The binder covered a mostly helical patch on a bacterial SCP2 domain-containing protein. Methionine, valine, leucine, isoleucine and proline gave this surface a greasy character, with lysines, an arginine and an aspartate supplying charge. The binder, an 89-residue minibinder, met it mainly with side chains from its β-strands.

Target sequence: MALSFPSLEWVEEFKRQINSSEGYKKAGATWTAGPVALIISAKPEIGLNEDWGIWLDLHQGICRDAKRVSFEEAQKAPFCITGGYARWKQVIKKELGPVKGMMQGKLRLKGDLPTIVRYIKASQELVECTTRIETKFLDE

Starting binder: QYFRFKEGDFTFYIYPEKEEYINGELVKTQAFEINEVLKVARIRGNKVKLYMAYKDKNGDFKSEIKEFEAKSLREVLRKAKEYVEKILQ

The predicted pose of the binder on its target:
């Protein structure tokens, strides 16, 4: 029932939630800036032994593909957001807004920050999608 | 790291400036906040494109872009504050 964050099952459910979200469909409708990659930095003490990348092929309000990628492949996305496990857990729990996290250096953005700010509503809708995934965290 | 200060009813958070060269032109990116309104200024010489994001009265996130000229960060912040005053009304 609960899906581990991160896991292949969690990423597949994230795609499903994005593609069933009317909020994201509207907020991301004009997005043509390319894929967004998310990197969860390794934390061996909780069983996350290597960096874990999530590739989201977002296009005009739809997630066309969602998959696990290596750190190196994730870096090829026009937007690549890196953070520790605890930071991503805060994002999923709505304790850290991802854009504010990027501005504060709690998440590291490789990509155009002004574009991310323009799409603040879309980023919030993606967070809402994660809240609908029944998630089991590795450190709980 | 950030620089924080208050001016009247406004609280400013100023984040480190980023610089890059695009086609030989210096482009600066200045992120800051004024009273929970997130802002990023893209600066080319005296030309500023200010990207703003905030939460409206209904709890919905909104974004806006404003373009203006400014000769200094102080002037950017002053003009940005005027937009926050309008949003908070």
């Amino acid at each position: 029932m609960a899906l581990s964050f991160p896991s292949l099952e969690w990423v597949e459910e994230f795609k499903r939630q994005i593609n069933s979200s009317e909020g994201y469909k509207k907020a991301g409708a004009t997005w043509t800036a390319g894929p967004v990659a998310l990197i969860i930095s390794a934390k061996p003490e909780i069983g996350l032994n290597e960096d874990w990348g999530i590739w989201l092929d977002l296009h005009q309000g739809i997630c066309r593909d969602a998959k696990r990628v290596s750190f190196e492949e994730a870096q090829k996305a026009p937007f690549c957001i890196t953070g520790g496990y605890a930071r991503w857990k805060q994002v999923i729990k709505k304790e850290l807004g991802p854009v504010k996290g990027m501005m504060q250096g709690k998440l590291r953005l490789k990509g155009d920050l002004p574009t991310i700010v323009r799409y603040i509503k879309a980023s919030q809708e993606l967070v809402e999608c994660t809240t609908r995934i029944e998630t089991k965290f590795l450190d709980e | 790291q950030y620089f924080r200060f208050k001016e009247g009813d406004f609280t400013f958070y100023i984040y480190p400036e980023k610089e890059e060269y695009i086609n030989g032109e210096l482009v600066k990116t200045q992120a800051f906040e004024i009273n929970e309104v997130l802002k990023v200024a893209r600066i080319r010489g005296n030309k500023v494109k200010l990207y703003m994001a905030y939460k409206d009265k209904n709890g919905d996130f909104k974004s806006e872009i404003k373009e203006f000229e400014a000769k200094s960060l102080r002037e950017v912040l002053r003009k940005a504050k005027e937009y926050v005053e309008k949003i908070l009304q």

At the start, the binder's Y15 and L38 lay against the target's M103, while E33 and E36 paired with the target's K100. Binder V40, R42 and Y51 gathered around the target's P114, and F61, S63 and I65 covered the target's stretch from R118 to Q124. All structures and binding changes here were computed from modelled interfaces, and none was measured. Each mutant was built from the running best and compared with it.

## Y54W

With Y54W, the predicted interface was far less stable. The binder's Y54, on strand 6, had made no steady contact with the target, yet with tryptophan there the model could not place the binder reliably. The larger ring may have disturbed the binder's own packing, but no interface contact explained the loss.

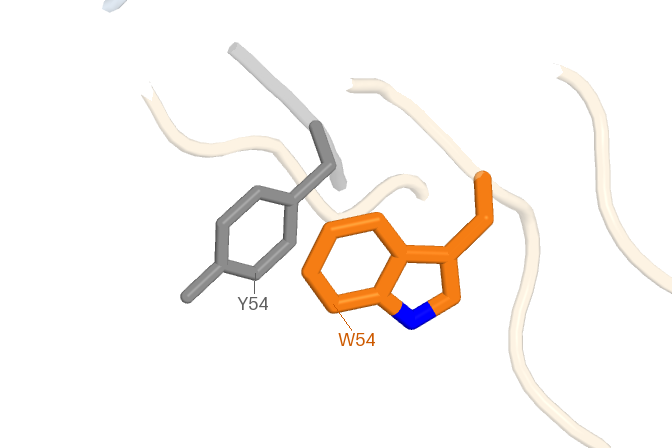
Y54W laid onto the earlier pose, with the old side chain gray and the new one orange; target residues, blue in these close-ups, are too distant to appear here. Throughout, dashed lines are the polar contacts of just the one model drawn; the discussion ignores those that don't recur across predictions.

## L38I and R42I

In the model, L38I with R42I left the binder much worse at binding. Both sat on strand 5. At position 38, isoleucine kept the target's M103 but traded V99 for V117. At 42, it still touched the target's P114 but had no charge to sustain the salt bridge to D112. Binder E36 also lost the target's K100, and binder Y51 lost V117. Either edit could have been responsible.

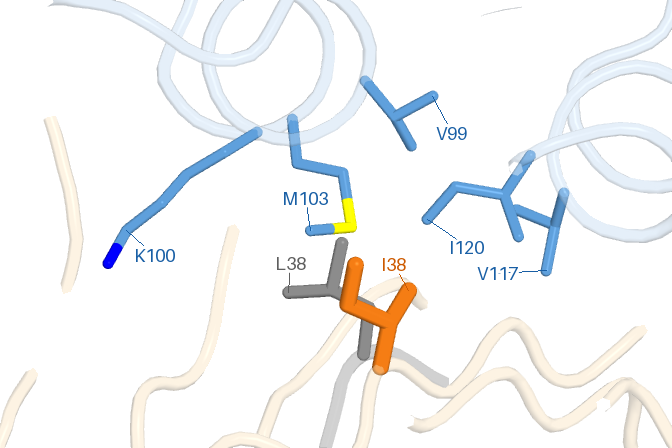
L38I beside the target's V99, K100, M103, V117 and I120.

## M52L

The predicted call on M52L was a large reduction in binding. Old and new side chains at this strand 6 position only grazed the target's V117. The losses came elsewhere: the neighbouring binder residue Y51 left V117, and binder E36 parted from the target's K100. Branched leucine may have fitted the binder less comfortably than flexible methionine.

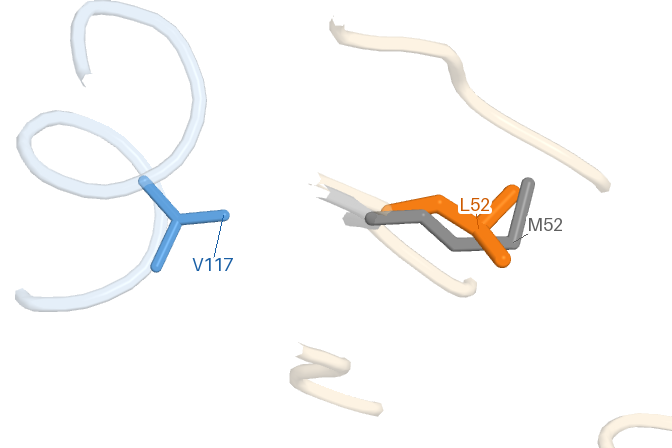
M52L near the target's V117.

## N46E and M52L

Next to the running best, the mutant combining N46E and M52L was predicted to bind far worse. The binder's loop residue N46 had no lasting contact with the target, and the mutant gave no dependable pose to inspect. Since M52L had fared badly alone, the most that could be said was that the added glutamate did not rescue it.

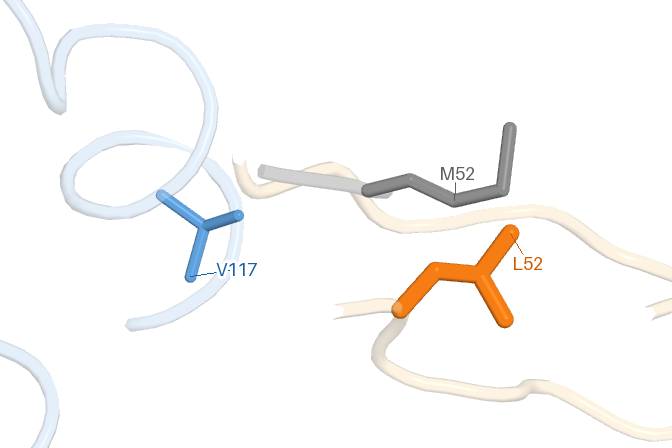
M52L laid onto the earlier pose, with the target's V117.

## L38V and R42H

After L38V and R42H, the complex was expected to form much less readily. The shorter valine held the target's M103 but no longer reached V99. Histidine, shorter than arginine and usually neutral, kept neither D112 nor P114 of the target. Binder E36, Y51 and I65 also lost their respective contacts with K100, V117 and R118, so the changes extended well beyond the edited pair.

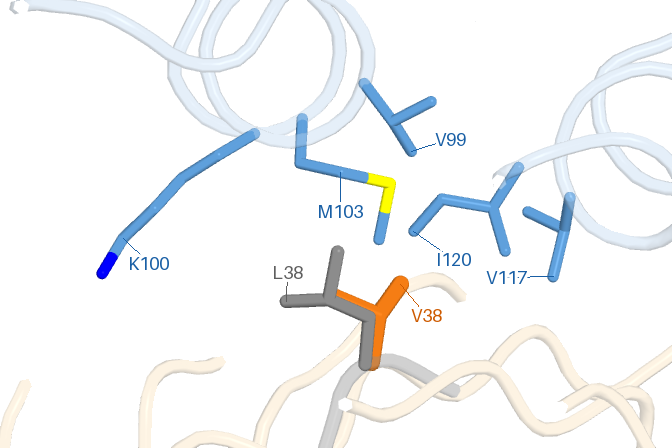
L38V with the target's V99, K100, M103, V117 and I120.

## Y2H and M52L

The mutant carrying Y2H and M52L probably bound less strongly, according to the model. Binder position 2, in a loop, had no steady target contact as either residue, and L52 again just brushed the target's V117. The salt bridge from binder E36 to target K100 was lost, though binder Y51 kept V117. The contacts did not show how a histidine away from the interface could make the drop milder than with M52L alone.

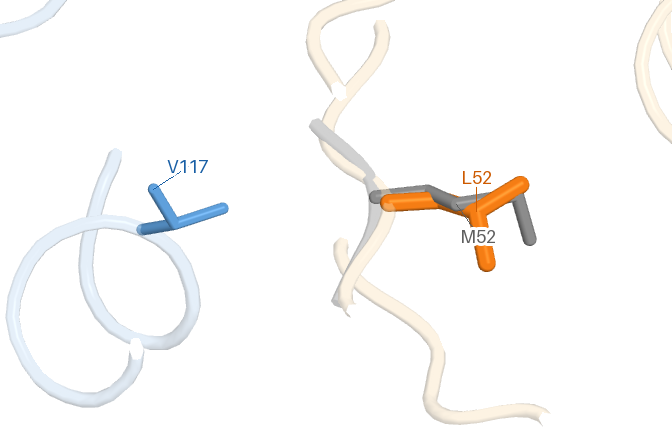
M52L and the target's V117 in the mutant that also carried Y2H.

## A31W

A31W made the modelled interface far less stable. The binder's A31, on strand 4, had lightly touched the target's M103 and L113. With tryptophan, no convincing pose emerged. A space that just accommodated a methyl group plausibly had no room for a double ring, however hydrophobic its surroundings.

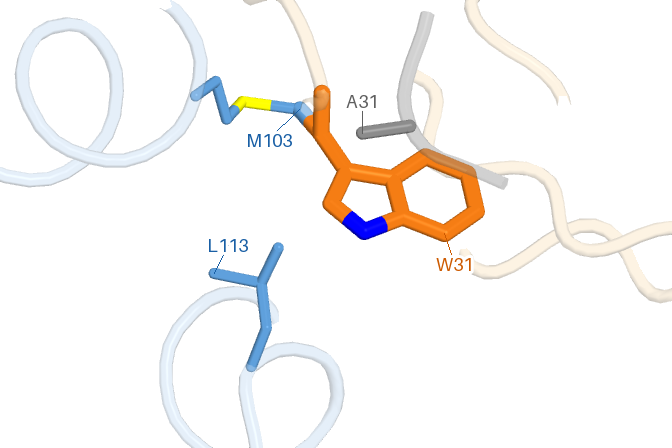
A31W next to the target's M103 and L113.

## Y15V and F32Y

Together, Y15V and F32Y appeared in the model to make a much poorer binder. On strand 2, binder Y15 had rested against the target's M103 and Q104, while F32 on strand 4 only skimmed M103. The mutant could not be positioned with confidence. Losing tyrosine's broad face was a reasonable suspect, but the hydroxyl added at 32 could also have mattered.

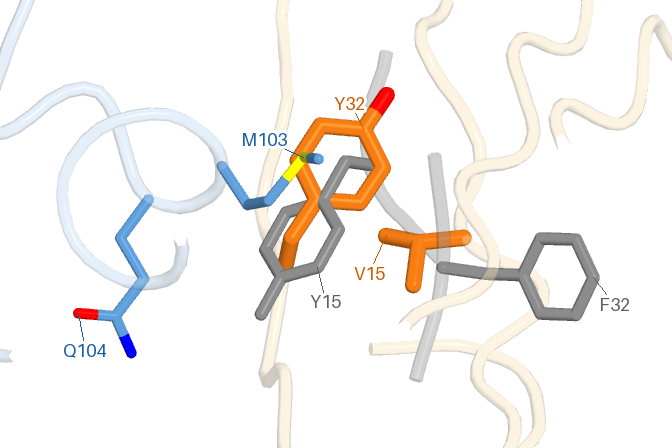
Y15V and F32Y with the target's M103 and Q104.

## S63K

For S63K, the prediction was sharply reduced binding. The binder's S63, on strand 7, had nestled against the target's R118 and hydrogen-bonded to its backbone. Lysine touched R118 and Y119 but lost that bond. Binder E36, Y51 and A53 also let go of the target's K100, V117 and I120, respectively. A long, positive side chain beside an arginine probably spoiled the close approach that serine allowed.

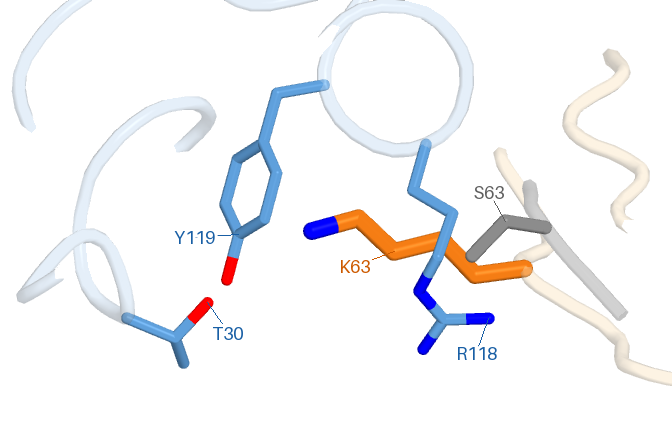
S63K with the old binder laid onto the new pose, showing the target's T30, R118 and Y119.

## Y15N and L38A

Compared with the running best, the Y15N and L38A mutant had far weaker predicted binding. Both original side chains had covered the target's M103, with Y15 also reaching Q104 and L38 reaching V99. The model found no trustworthy arrangement for the mutant. Stripping so much nonpolar surface from around the methionine was a likely cause, though the two edits could not be separated.

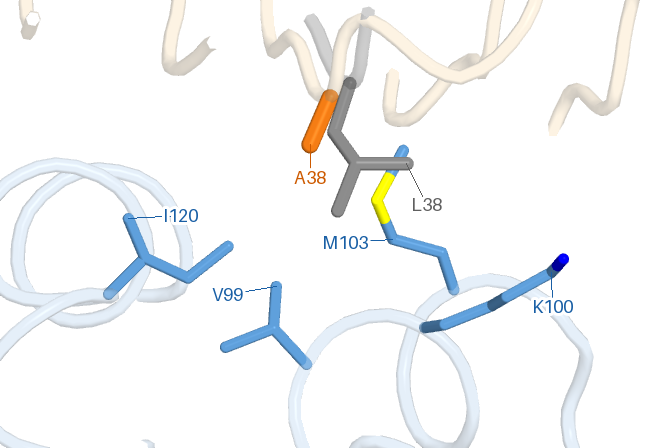
L38A with the target's V99, K100, M103 and I120.

## E36D and L38T

With E36D and L38T, the modelled complex formed less readily. Aspartate kept the binder loop's negative charge but, one carbon shorter, no longer paired with the target's K100. Threonine touched the target's M103 and V117 and missed V99, as isoleucine had. Binder E33 gained contact with M103, while binder Y51 lost V117. Reach may have mattered at both edited positions.

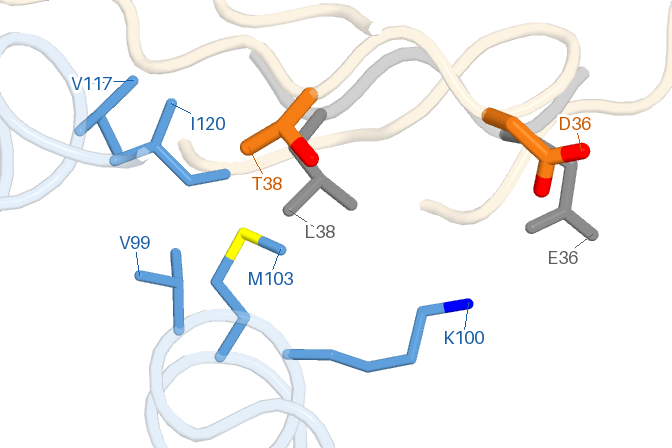
L38T and E36D with the target's V99, K100, M103, V117 and I120.

## E33Y

The E33Y mutant was predicted to bind much less strongly. On strand 4, binder E33 had formed a salt bridge with the target's K100. Tyrosine lay against K100 and M103 instead, and binder L38 picked up the target's V117. The extra packing apparently could not replace the charge pairing.

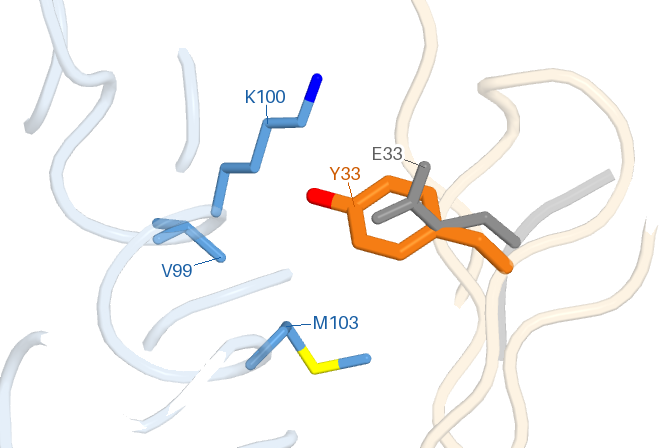
E33Y beside the target's V99, K100 and M103.

## K39F

After K39F, the predicted interface was far more stable. Lysine and phenylalanine at this strand 5 position both made only glancing contact with the target's M103, so the contacts did not explain the gain. Phenylalanine suits β-strands and may have steadied the one carrying binder L38, V40 and R42. K39F was carried forward into the running best.

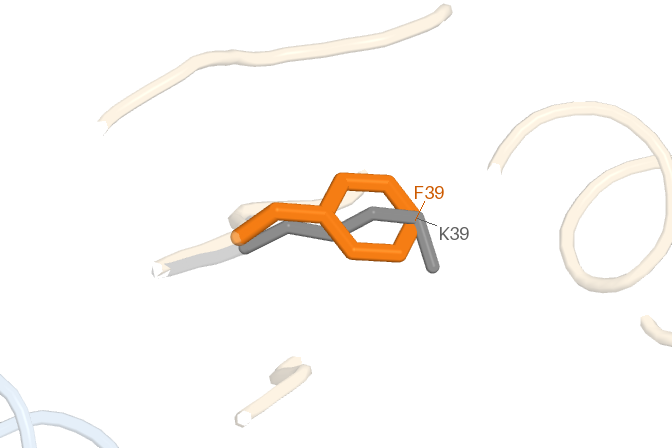
K39F, with no target residue close enough to be drawn.

## V40A and A53G

In the model, adding V40A and A53G improved binding. Alanine on strand 5 kept valine's contacts with the target's L113 and P114. On strand 6, A53 had pressed on the target's I120, whereas glycine only brushed V117 and I120. Binder T29 newly reached the target's P114. Smaller side chains may have let the surfaces settle closer, though neither edit was tested alone. Both joined K39F in the running best.

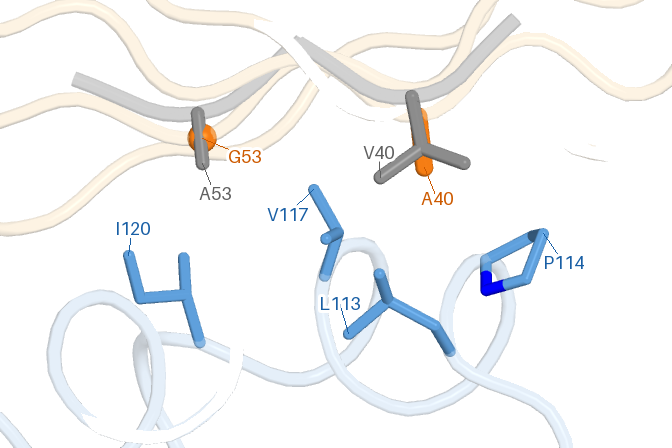
V40A and A53G with the target's L113, P114, V117 and I120.

## F61I

The predicted call on F61I was essentially no change in binding. From strand 7, isoleucine met the same target residues as phenylalanine: I120, K121 and Q124. This suggested that a sizeable hydrophobic side chain was enough, with or without a ring. The running best kept F61.

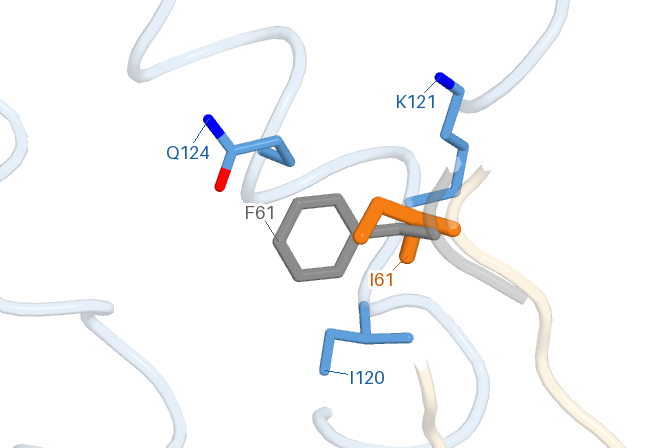
F61I against the target's I120, K121 and Q124.

## R42D

Set against the running best, R42D was predicted to bind far worse. Arginine had paired with the target's D112 and leaned on P114. Aspartate paired with the target's R118 instead, and the pose shifted. Binder Y15 left Q104, gaining L113 and a hydrogen bond to the backbone of M103, while binder A31 moved from M103 to L113. Binder E33 lost its salt bridge to the target's K100. All the replacements tried at 42 broke the link to D112, suggesting that it helped hold the binder in position.

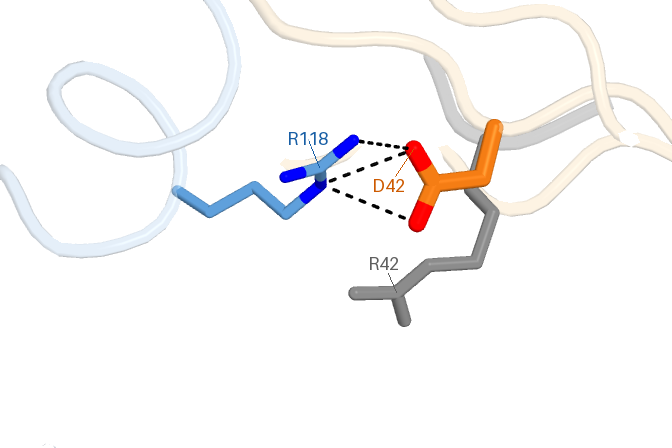
R42D with the old binder laid onto the new pose, showing the target's R118.

## I65E

With I65E, the complex was expected to form about as readily as before. The binder's I65, on strand 7, had lain against the target's R118, and glutamate replaced that packing with a salt bridge. Arginine offers both a nonpolar stem and a charged tip, which may explain the even trade. The edit was not carried forward.

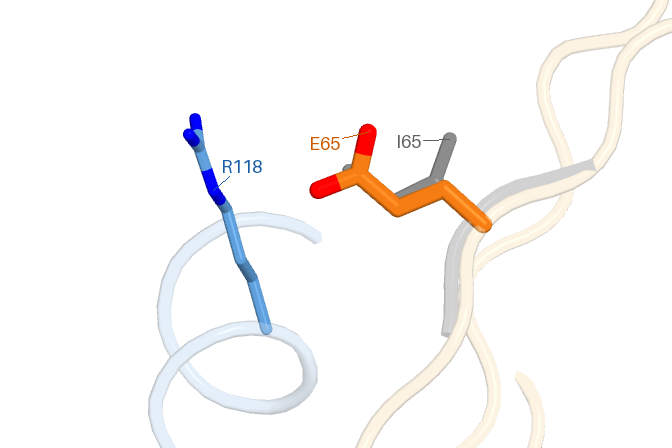
I65E beside the target's R118.

## What this target wants

The best design overall carried K39F, V40A and A53G. Its interface was modelled with confidence, and its predicted binding was far better than at the start.

Final binder: QYFRFKEGDFTFYIYPEKEEYINGELVKTQAFEINEVLFAARIRGNKVKLYMGYKDKNGDFKSEIKEFEAKSLREVLRKAKEYVEKILQ

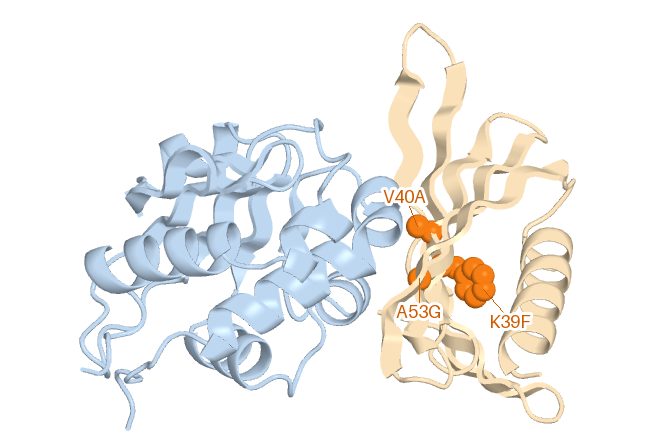
The final complex, with the target pale blue, the binder pale orange and the side chains that differ from the start shown as orange spheres.

The predictions favored a hydrophobic centre held between charge pairs. Binder Y15 and L38 covered the target's M103, with leucine also reaching V99, and binder Y51 spanned P114, V117 and R118. The support for Y15 and L38 came from paired edits, and Y51 was never varied. For charge, the model preferred glutamates at binder 33 and 36 facing the target's K100, and arginine at 42 facing D112.

Small residues suited the close approaches: alanine at binder 31, serine at 63 for the backbone bond to the target's R118, and alanine at 40 together with glycine at 53. Binder 61 accepted either hydrophobic residue tried, and 65 accepted packing or a salt bridge. Among positions with little or no target contact, the predictions favored phenylalanine at 39, methionine at 52 and tyrosine at 54. They argued against adding bulk at 31 or 63, trimming the cover over the target's M103, and giving up the salt bridges to K100 and D112.